# Tuning a minibinder against Cas2, one mutant at a time

The target is bacterial Cas2, a CRISPR-associated protein that helps acquire new spacers. Its binding site here is mostly a face of beta strands, where hydrophobic residues sit among polar ones, bordered by a helix near the C-terminus. The binder is an 84-residue miniprotein that meets this face mainly through helices 3 and 4.

Target sequence: MANNLMISYDLNSPGQDYDAVISRIQSLGNWAKVHKSLWYVNSNYSAAQAADLVWGKMDRNDQLIVIDTTNNNANWYNLSDEVSGFIRQYWQR

Starting binder sequence: SPYPYSYGLDLDFDELAKIDKPDEVVKKVAKIVEAKSKKVSLDNQIKGVVSLIWFLFENGKVNHAIGVAKFIIENMVGKKAAEQ

The predicted pose of the binder on its target:
């Protein structure tokens, strides 16, 4: 059963390889570009798997959110440590 | 700025984050987007709602952000594709 993913990112490095990030997103499944940094992907990957794959093409100062609207799940990279710790501790699905 | 706030939607991010139920957040967002739909371009509507998603995450409101993401998928992805 495929998942309806929304992928949103912020690329903060001037020499960033944007094509590599975009190509990785497109490889996740059947995609639509909703906005220049916002993608819909119908994917067999979970939000966690998709986030890890996309993050592998990104820099440590970038930001990434992946939302799985089919399974009400989300994964993210490079929110503040305080926010990330708070969400992991208290988020009730 | 990489995070323009609501791009003409006049979303009150703090008010929306204080709402308890995600469904009520989505209803308010839908009402505001509909009210602004003729004055705010589709691109700016999407930018504004995405800015809200990031704000909700940064405030620990992940279920709110998921609800708003569903709203984009259900109401904006098809409209954006039809423009193309």
């Amino acid at each position: 059963m495929a998942n309806n993913l929304m992928i949103s990112y912020d690329l903060n490095s001037p020499g960033q390889d944007y094509d590599a990030v975009i190509s990785r997103i497109q490889s996740l499944g059947n995609w639509a570009k909703v906005h220049k940094s916002l993608w819909y992907v119908n994917s067999n990957y979970s939000a966690a798997q998709a986030a890890d794959l996309v993050w592998g093409k990104m820099d440590r100062n970038d930001q990434l959110i992946v939302i799985d609207t089919t399974n009400n799940n989300a994964n993210w990279y490079n929110l503040s440590d305080e926010v990330s710790g708070f969400i992991r501790q208290y988020w009730q699905r | 700025s990489p995070y323009p706030y609501s791009y003409g939607l006049d979303l009150d991010f703090d008010e929306l984050a204080k709402i308890d139920k995600p469904d009520e957040v989505v209803k308010k967002v839908a009402k505001i987007v509909e009210a602004k739909s003729k004055k705010v371009s589709l691109d700016n509507q999407i930018k504004g709602v995405v800015s809200l998603i990031w704000f909700l995450f940064e405030n620990g409101k992940v279920n709110h952000a998921i609800g708003v993401a569903k709203f984009i998928i259900e109401n904006m992805v098809g409209k954006k594709a039809a423009e193309q």

All structures and outcomes below come from a structural model, so they are plausible predictions that no experiment has checked. Each mutant is made from, and compared with, the best design so far, called the baseline.

## 1. Gln84Ser

Gln84, the binder's last residue, has no stable contact with Cas2. The prediction is essentially unchanged with serine, so the baseline stays. Ser84 does not engage the target either, which probably explains the tie.

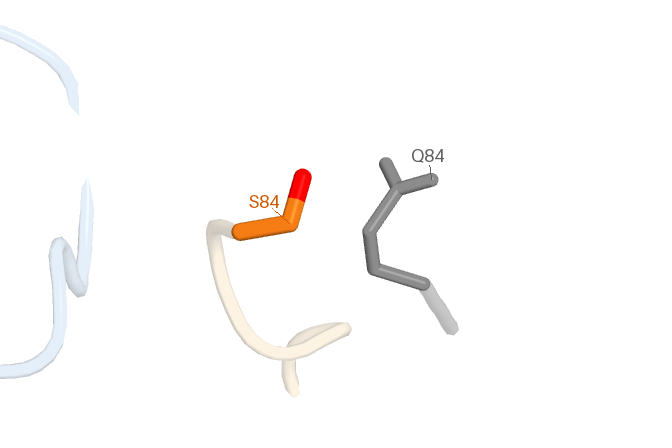
Gln84Ser, with the old binder laid onto the new pose, the old side chain in gray and the new in orange; target residues, blue in close-ups, are too distant to draw. These views use one predicted model apiece and draw its polar contacts as dashes; a bond that most other predictions lack is treated as absent in the text.

## 2. Phe57Leu

Phe57, on binder helix 3, rests against target Ile65, Ile67, Ala74, Trp76 and Leu79. The leucine mutant underperforms badly in silico and is dropped. It cannot be placed on Cas2 with confidence, perhaps because leucine is too small to fill this hydrophobic patch as the ring does.

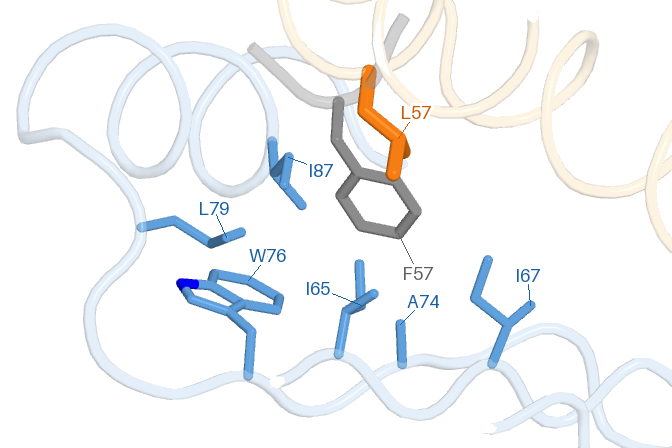
Phe57Leu with target Ile65, Ile67, Ala74, Trp76, Leu79 and Ile87.

## 3. Ile73Tyr

On binder helix 4, Ile73 touches target Met6, Tyr40 and Thr69. With tyrosine, the modelled interaction gets much weaker, so isoleucine stays. No reliable binding arrangement emerges, and a likely reason is that the long, rigid ring overcrowds this spot.

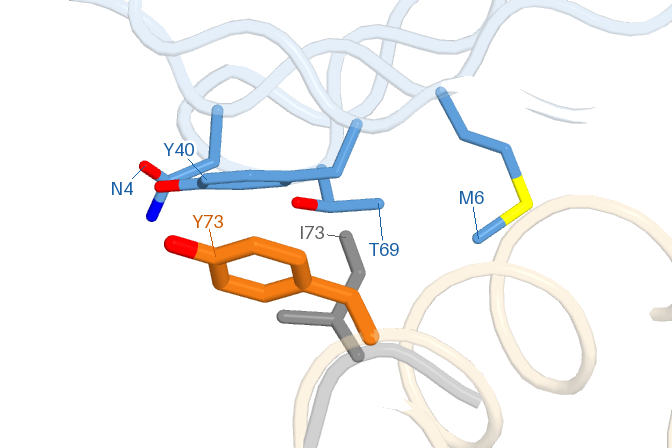
Ile73Tyr laid onto the earlier design's pose, with target Asn4, Met6, Tyr40 and Thr69.

## 4. Ile66Ser

Ile66, also on helix 4, contacts target Ile67, Asn72, Asn73 and Trp91. Serine comes out far behind in the prediction and is not kept. The binder's placement becomes uncertain, presumably because a small polar side chain leaves a gap in the packing.

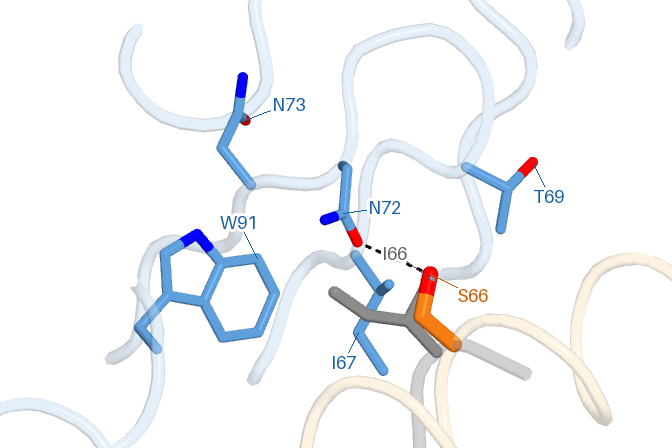
Ile66Ser with target Ile67, Thr69, Asn72, Asn73 and Trp91.

## 5. Lys80Leu

Late in binder helix 4, Lys80 leans on target Val34. The leucine mutant underperforms in silico, and lysine is retained. Leu80 still touches Val34, while binder Trp54 loses its contact with target Leu79. The local contacts do not explain the setback.

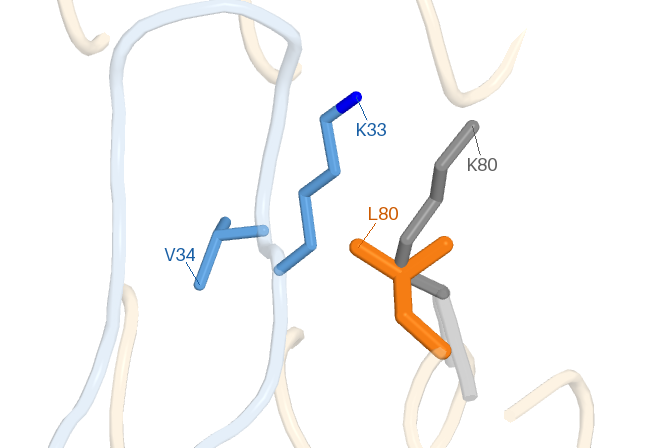
Lys80Leu with target Lys33 and Val34.

## 6. Val50Phe

Val50, on binder helix 3, sits against target Leu38. Phenylalanine makes the modelled interaction far weaker, leaving the baseline in place. There is no trustworthy complex to inspect, but the ring may be too bulky to fit between helix and sheet.

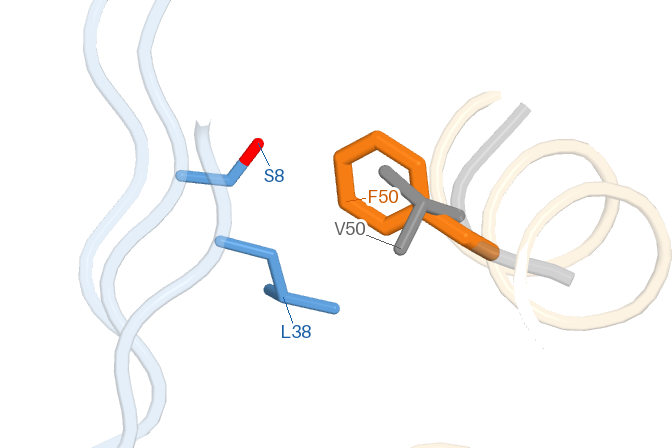
Val50Phe with target Ser8 and Leu38.

## 7. Trp54Thr/Ala65His

Binder Trp54, on helix 3, hydrogen-bonds to target Ser8 and lies across Ser8, Tyr9, Gln63, Leu64, Ile65 and Leu79. Binder Ala65, on helix 4, only grazes target Ile67.

The pair falls far behind in the prediction and is discarded. No convincing docked arrangement remains. Losing the broad indole ring is an obvious suspect, but histidine could also crowd the interface, and the two effects cannot be separated.

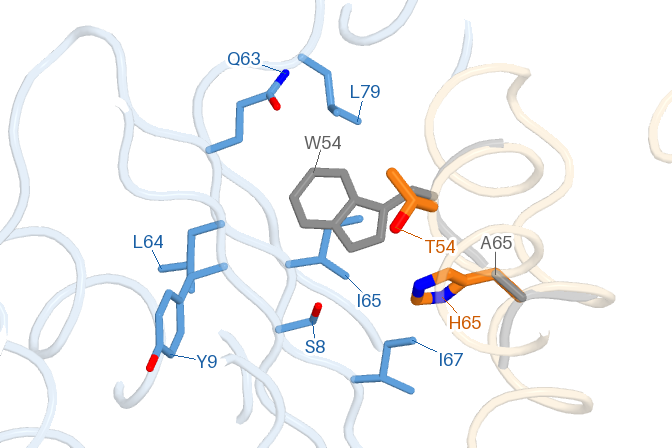
Trp54Thr/Ala65His laid onto the earlier design's pose, with target Ser8, Tyr9, Gln63, Leu64, Ile65, Ile67 and Leu79.

## 8. Asn63Asp

Early in binder helix 4, Asn63 touches and hydrogen-bonds to target Trp91, and also bonds to the backbone of target Gln92. With aspartate the modelled interaction gets stronger, and this mutant becomes the baseline.

Asp63 keeps only the hydrogen bond to Trp91, so added contacts do not explain the gain. A carboxylate may accept that bond from the indole NH more strongly than an amide does, and its charge may suit nearby target Arg93.

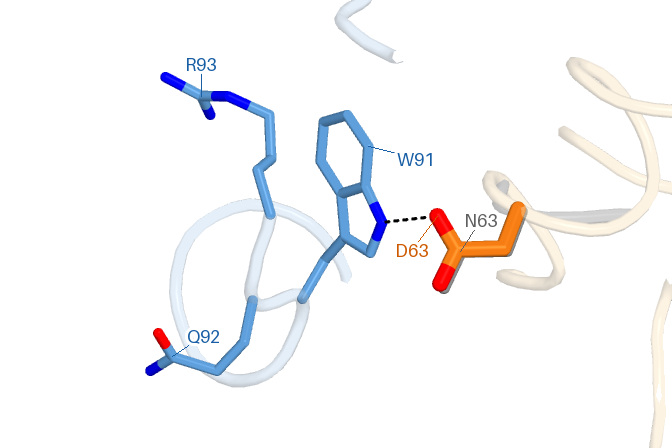
Asn63Asp with target Trp91, Gln92 and Arg93.

## 9. Asp63Ala/Lys80Asp

Binder Asp63 hydrogen-bonds to target Trp91, while binder Lys80 touches target Val34. In silico, the double mutant underperforms by a wide margin, so both residues stay as they were.

Ala63 touches Trp91 without the hydrogen bond, and Asp80 has no lasting target contact. Binder Trp54 also loses target Leu79. New contacts from the binder's Ser1 backbone to target Gln63, and from its Gln84 to target Trp31, apparently do not compensate. Either substitution, or both, could be responsible.

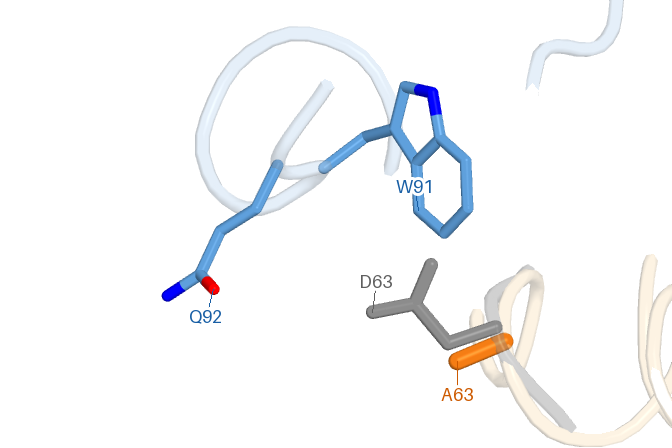
Asp63Ala with target Trp91 and Gln92.

## 10. Val50Ile

Binder Val50, which contacts target Leu38, grows by one carbon. The mutant comes out level in the prediction and is not adopted. Ile50 reaches target His35 as well as Leu38, and binder Ile72 picks up Leu38, but binder Asp43 loses His35. A little extra bulk seems to fit, without any net benefit.

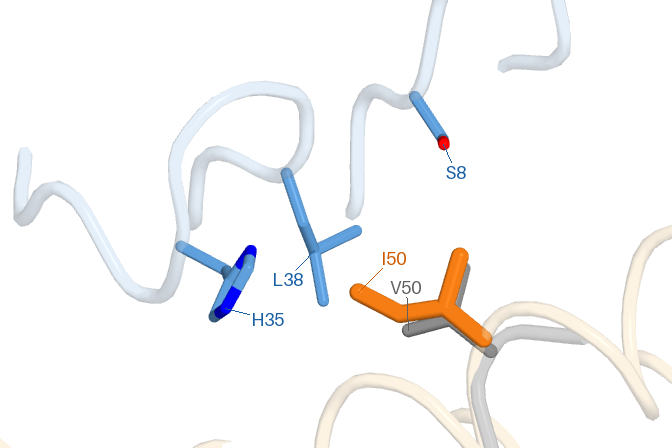
Val50Ile with target Ser8, His35 and Leu38.

## 11. Lys47Glu

Lys47, on binder helix 3, lies against target His35. The glutamate mutant greatly outperforms the baseline in silico and replaces it, carrying Asp63 along.

Glu47 keeps the contact and adds a hydrogen bond to His35. Elsewhere, the binder's Ser1 backbone bonds to target Asp10 and Gln63, and binder Ile66 loses target Trp91. The histidine probably prefers a hydrogen-bond acceptor to a positively charged neighbor.

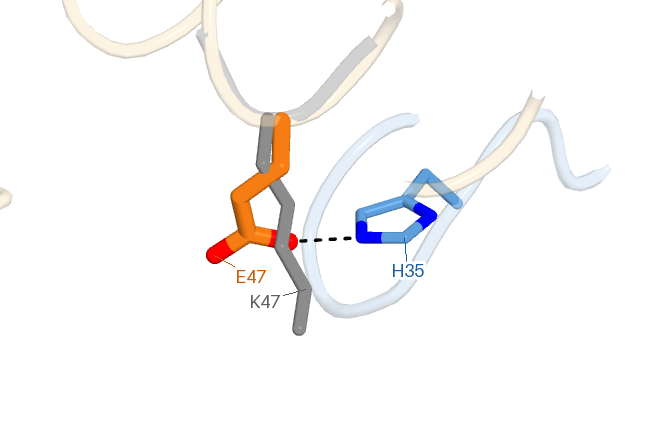
Lys47Glu with target His35.

## 12. Gln84Ser

In the new baseline, binder Gln84 still lacks a steady partner on Cas2. Serine leaves the modelled interaction about as strong as before, and glutamine stays. Ser84 finds no partner either, so there was probably little to gain or lose.

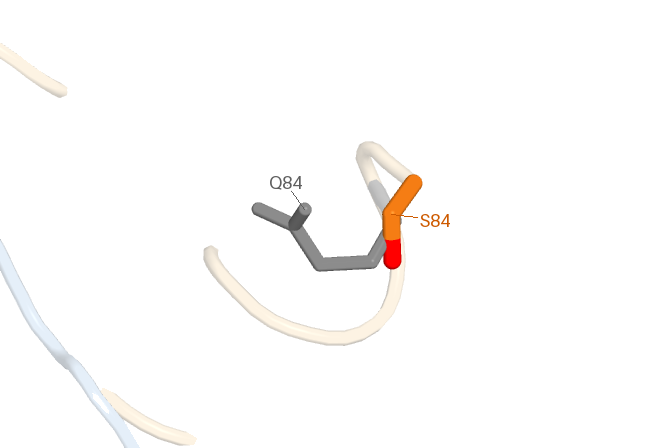
Gln84Ser, with no target residue near enough to draw.

## 13. Glu47Gln

Binder Glu47 touches and hydrogen-bonds to target His35. Its neutral counterpart, glutamine, performs about equally in silico, so the baseline keeps glutamate. Gln47 preserves both interactions. This suggests that the earlier gain came from the hydrogen bond or from removing lysine, and does not need a negative charge.

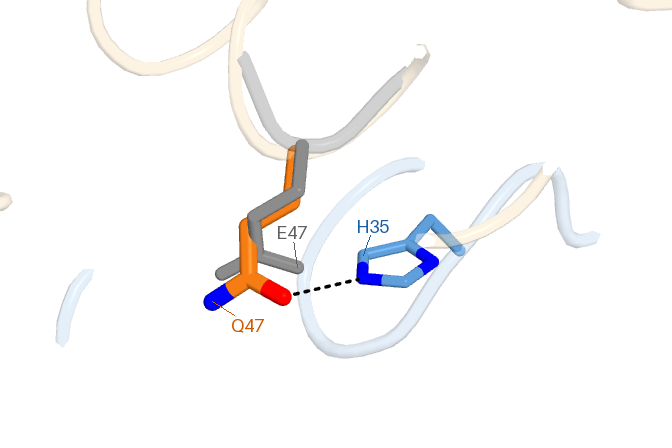
Glu47Gln with target His35.

## 14. Phe57Leu/Gly60Trp

Binder Phe57 covers target Ile65, Ile67, Ala74, Trp76 and Leu79, while Gly60, in the following loop, just brushes target Phe86 and Ile87. The modelled interaction gets much weaker, and neither substitution is kept.

The binder has no dependable placement. Phe57Leu was already very costly alone, so tryptophan evidently fails to rescue it, although its own effect is unknown.

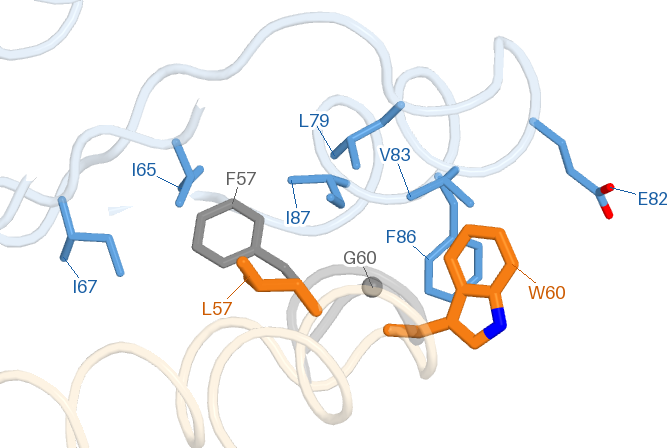
Phe57Leu/Gly60Trp with target Ile65, Ile67, Leu79, Glu82, Val83, Phe86 and Ile87.

## 15. Ser51Lys/Ile66Arg

Ser51, on binder helix 3, makes no consistent target contact, whereas binder Ile66 touches target Ile67, Asn72 and Asn73. The prediction puts this mutant far behind, so it is dropped.

How it would sit on Cas2 is unclear. Together with Ile66Ser, the result suggests that position 66 needs a nonpolar side chain, though Lys51 may share the blame.

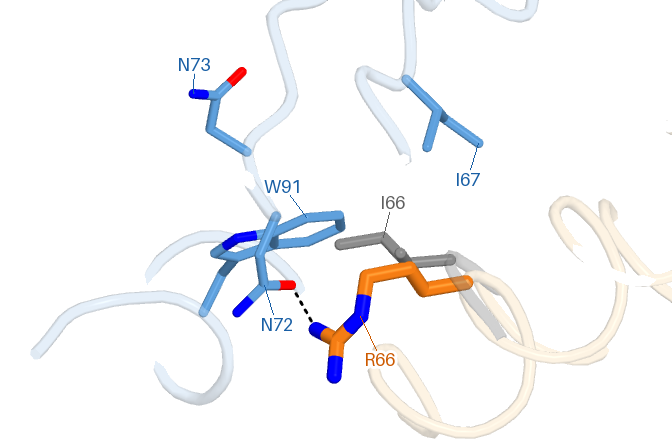
Ile66Arg with target Ile67, Asn72, Asn73 and Trp91.

## 16. Val50Asn/Glu83Ile

Binder Val50 contacts target Leu38, and Glu83, in the binder's tail, has no settled contact. Together the substitutions come out ahead in the prediction, and both enter the baseline.

Asn50 still touches Leu38 and adds a hydrogen bond to target Ser8. Ile83 settles against target Asn30 and Tyr40, and binder Val77 also reaches Tyr40. Binder Gln84 now rests on target Trp31, with a hydrogen bond between their backbones. The bond to Ser8 and the anchored tail could each help, so neither substitution can take the credit alone.

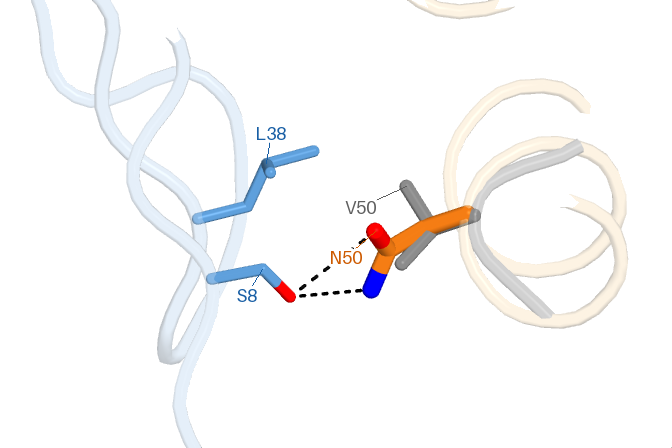
Val50Asn with target Ser8 and Leu38.

## The resulting design

The best design carries Lys47Glu/Val50Asn/Asn63Asp/Glu83Ile. It far outperforms the starting binder in silico, and its interface is predicted with confidence.

Final binder sequence: SPYPYSYGLDLDFDELAKIDKPDEVVKKVAKIVEAKSKKVSLDNQIEGVNSLIWFLFENGKVDHAIGVAKFIIENMVGKKAAIQ

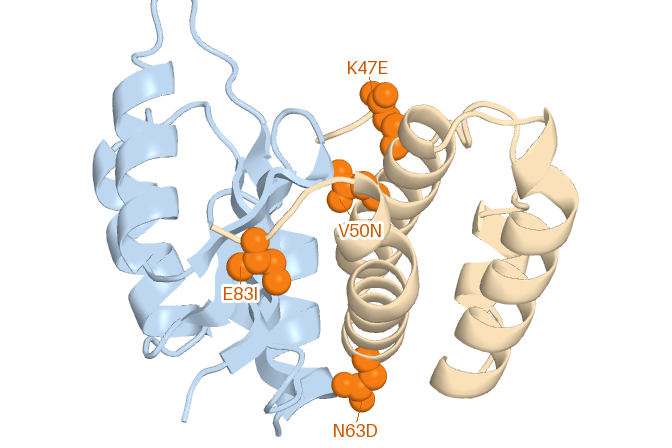
The whole final complex, with Cas2 in pale blue, the binder in pale orange and the side chains that differ from the start as orange spheres.

## What Cas2 wants from a binder

The predictions favor a closely fitted hydrophobic core on the target's sheet: aromatics at binder positions 54 and 57, and branched aliphatic side chains at 66 and 73. The evidence is cleanest for Phe57, Ile66 and Ile73, each of which was substituted alone.

Around that core, they favor hydrogen-bond acceptors: glutamate or glutamine at binder position 47 for target His35, and aspartate at 63 for target Trp91. Binder position 50 suits a modestly sized residue. Valine and isoleucine are about equivalent there, and asparagine is favored when paired with isoleucine at 83, which lays the tail against the target.

In the binder, the predictions argue against aromatic bulk at 50 or 73, shrinking Phe57, and polar residues at 66. Both mutants that replace Lys80 also fall behind, although its role is unclear and it makes no steady target contact in the final complex.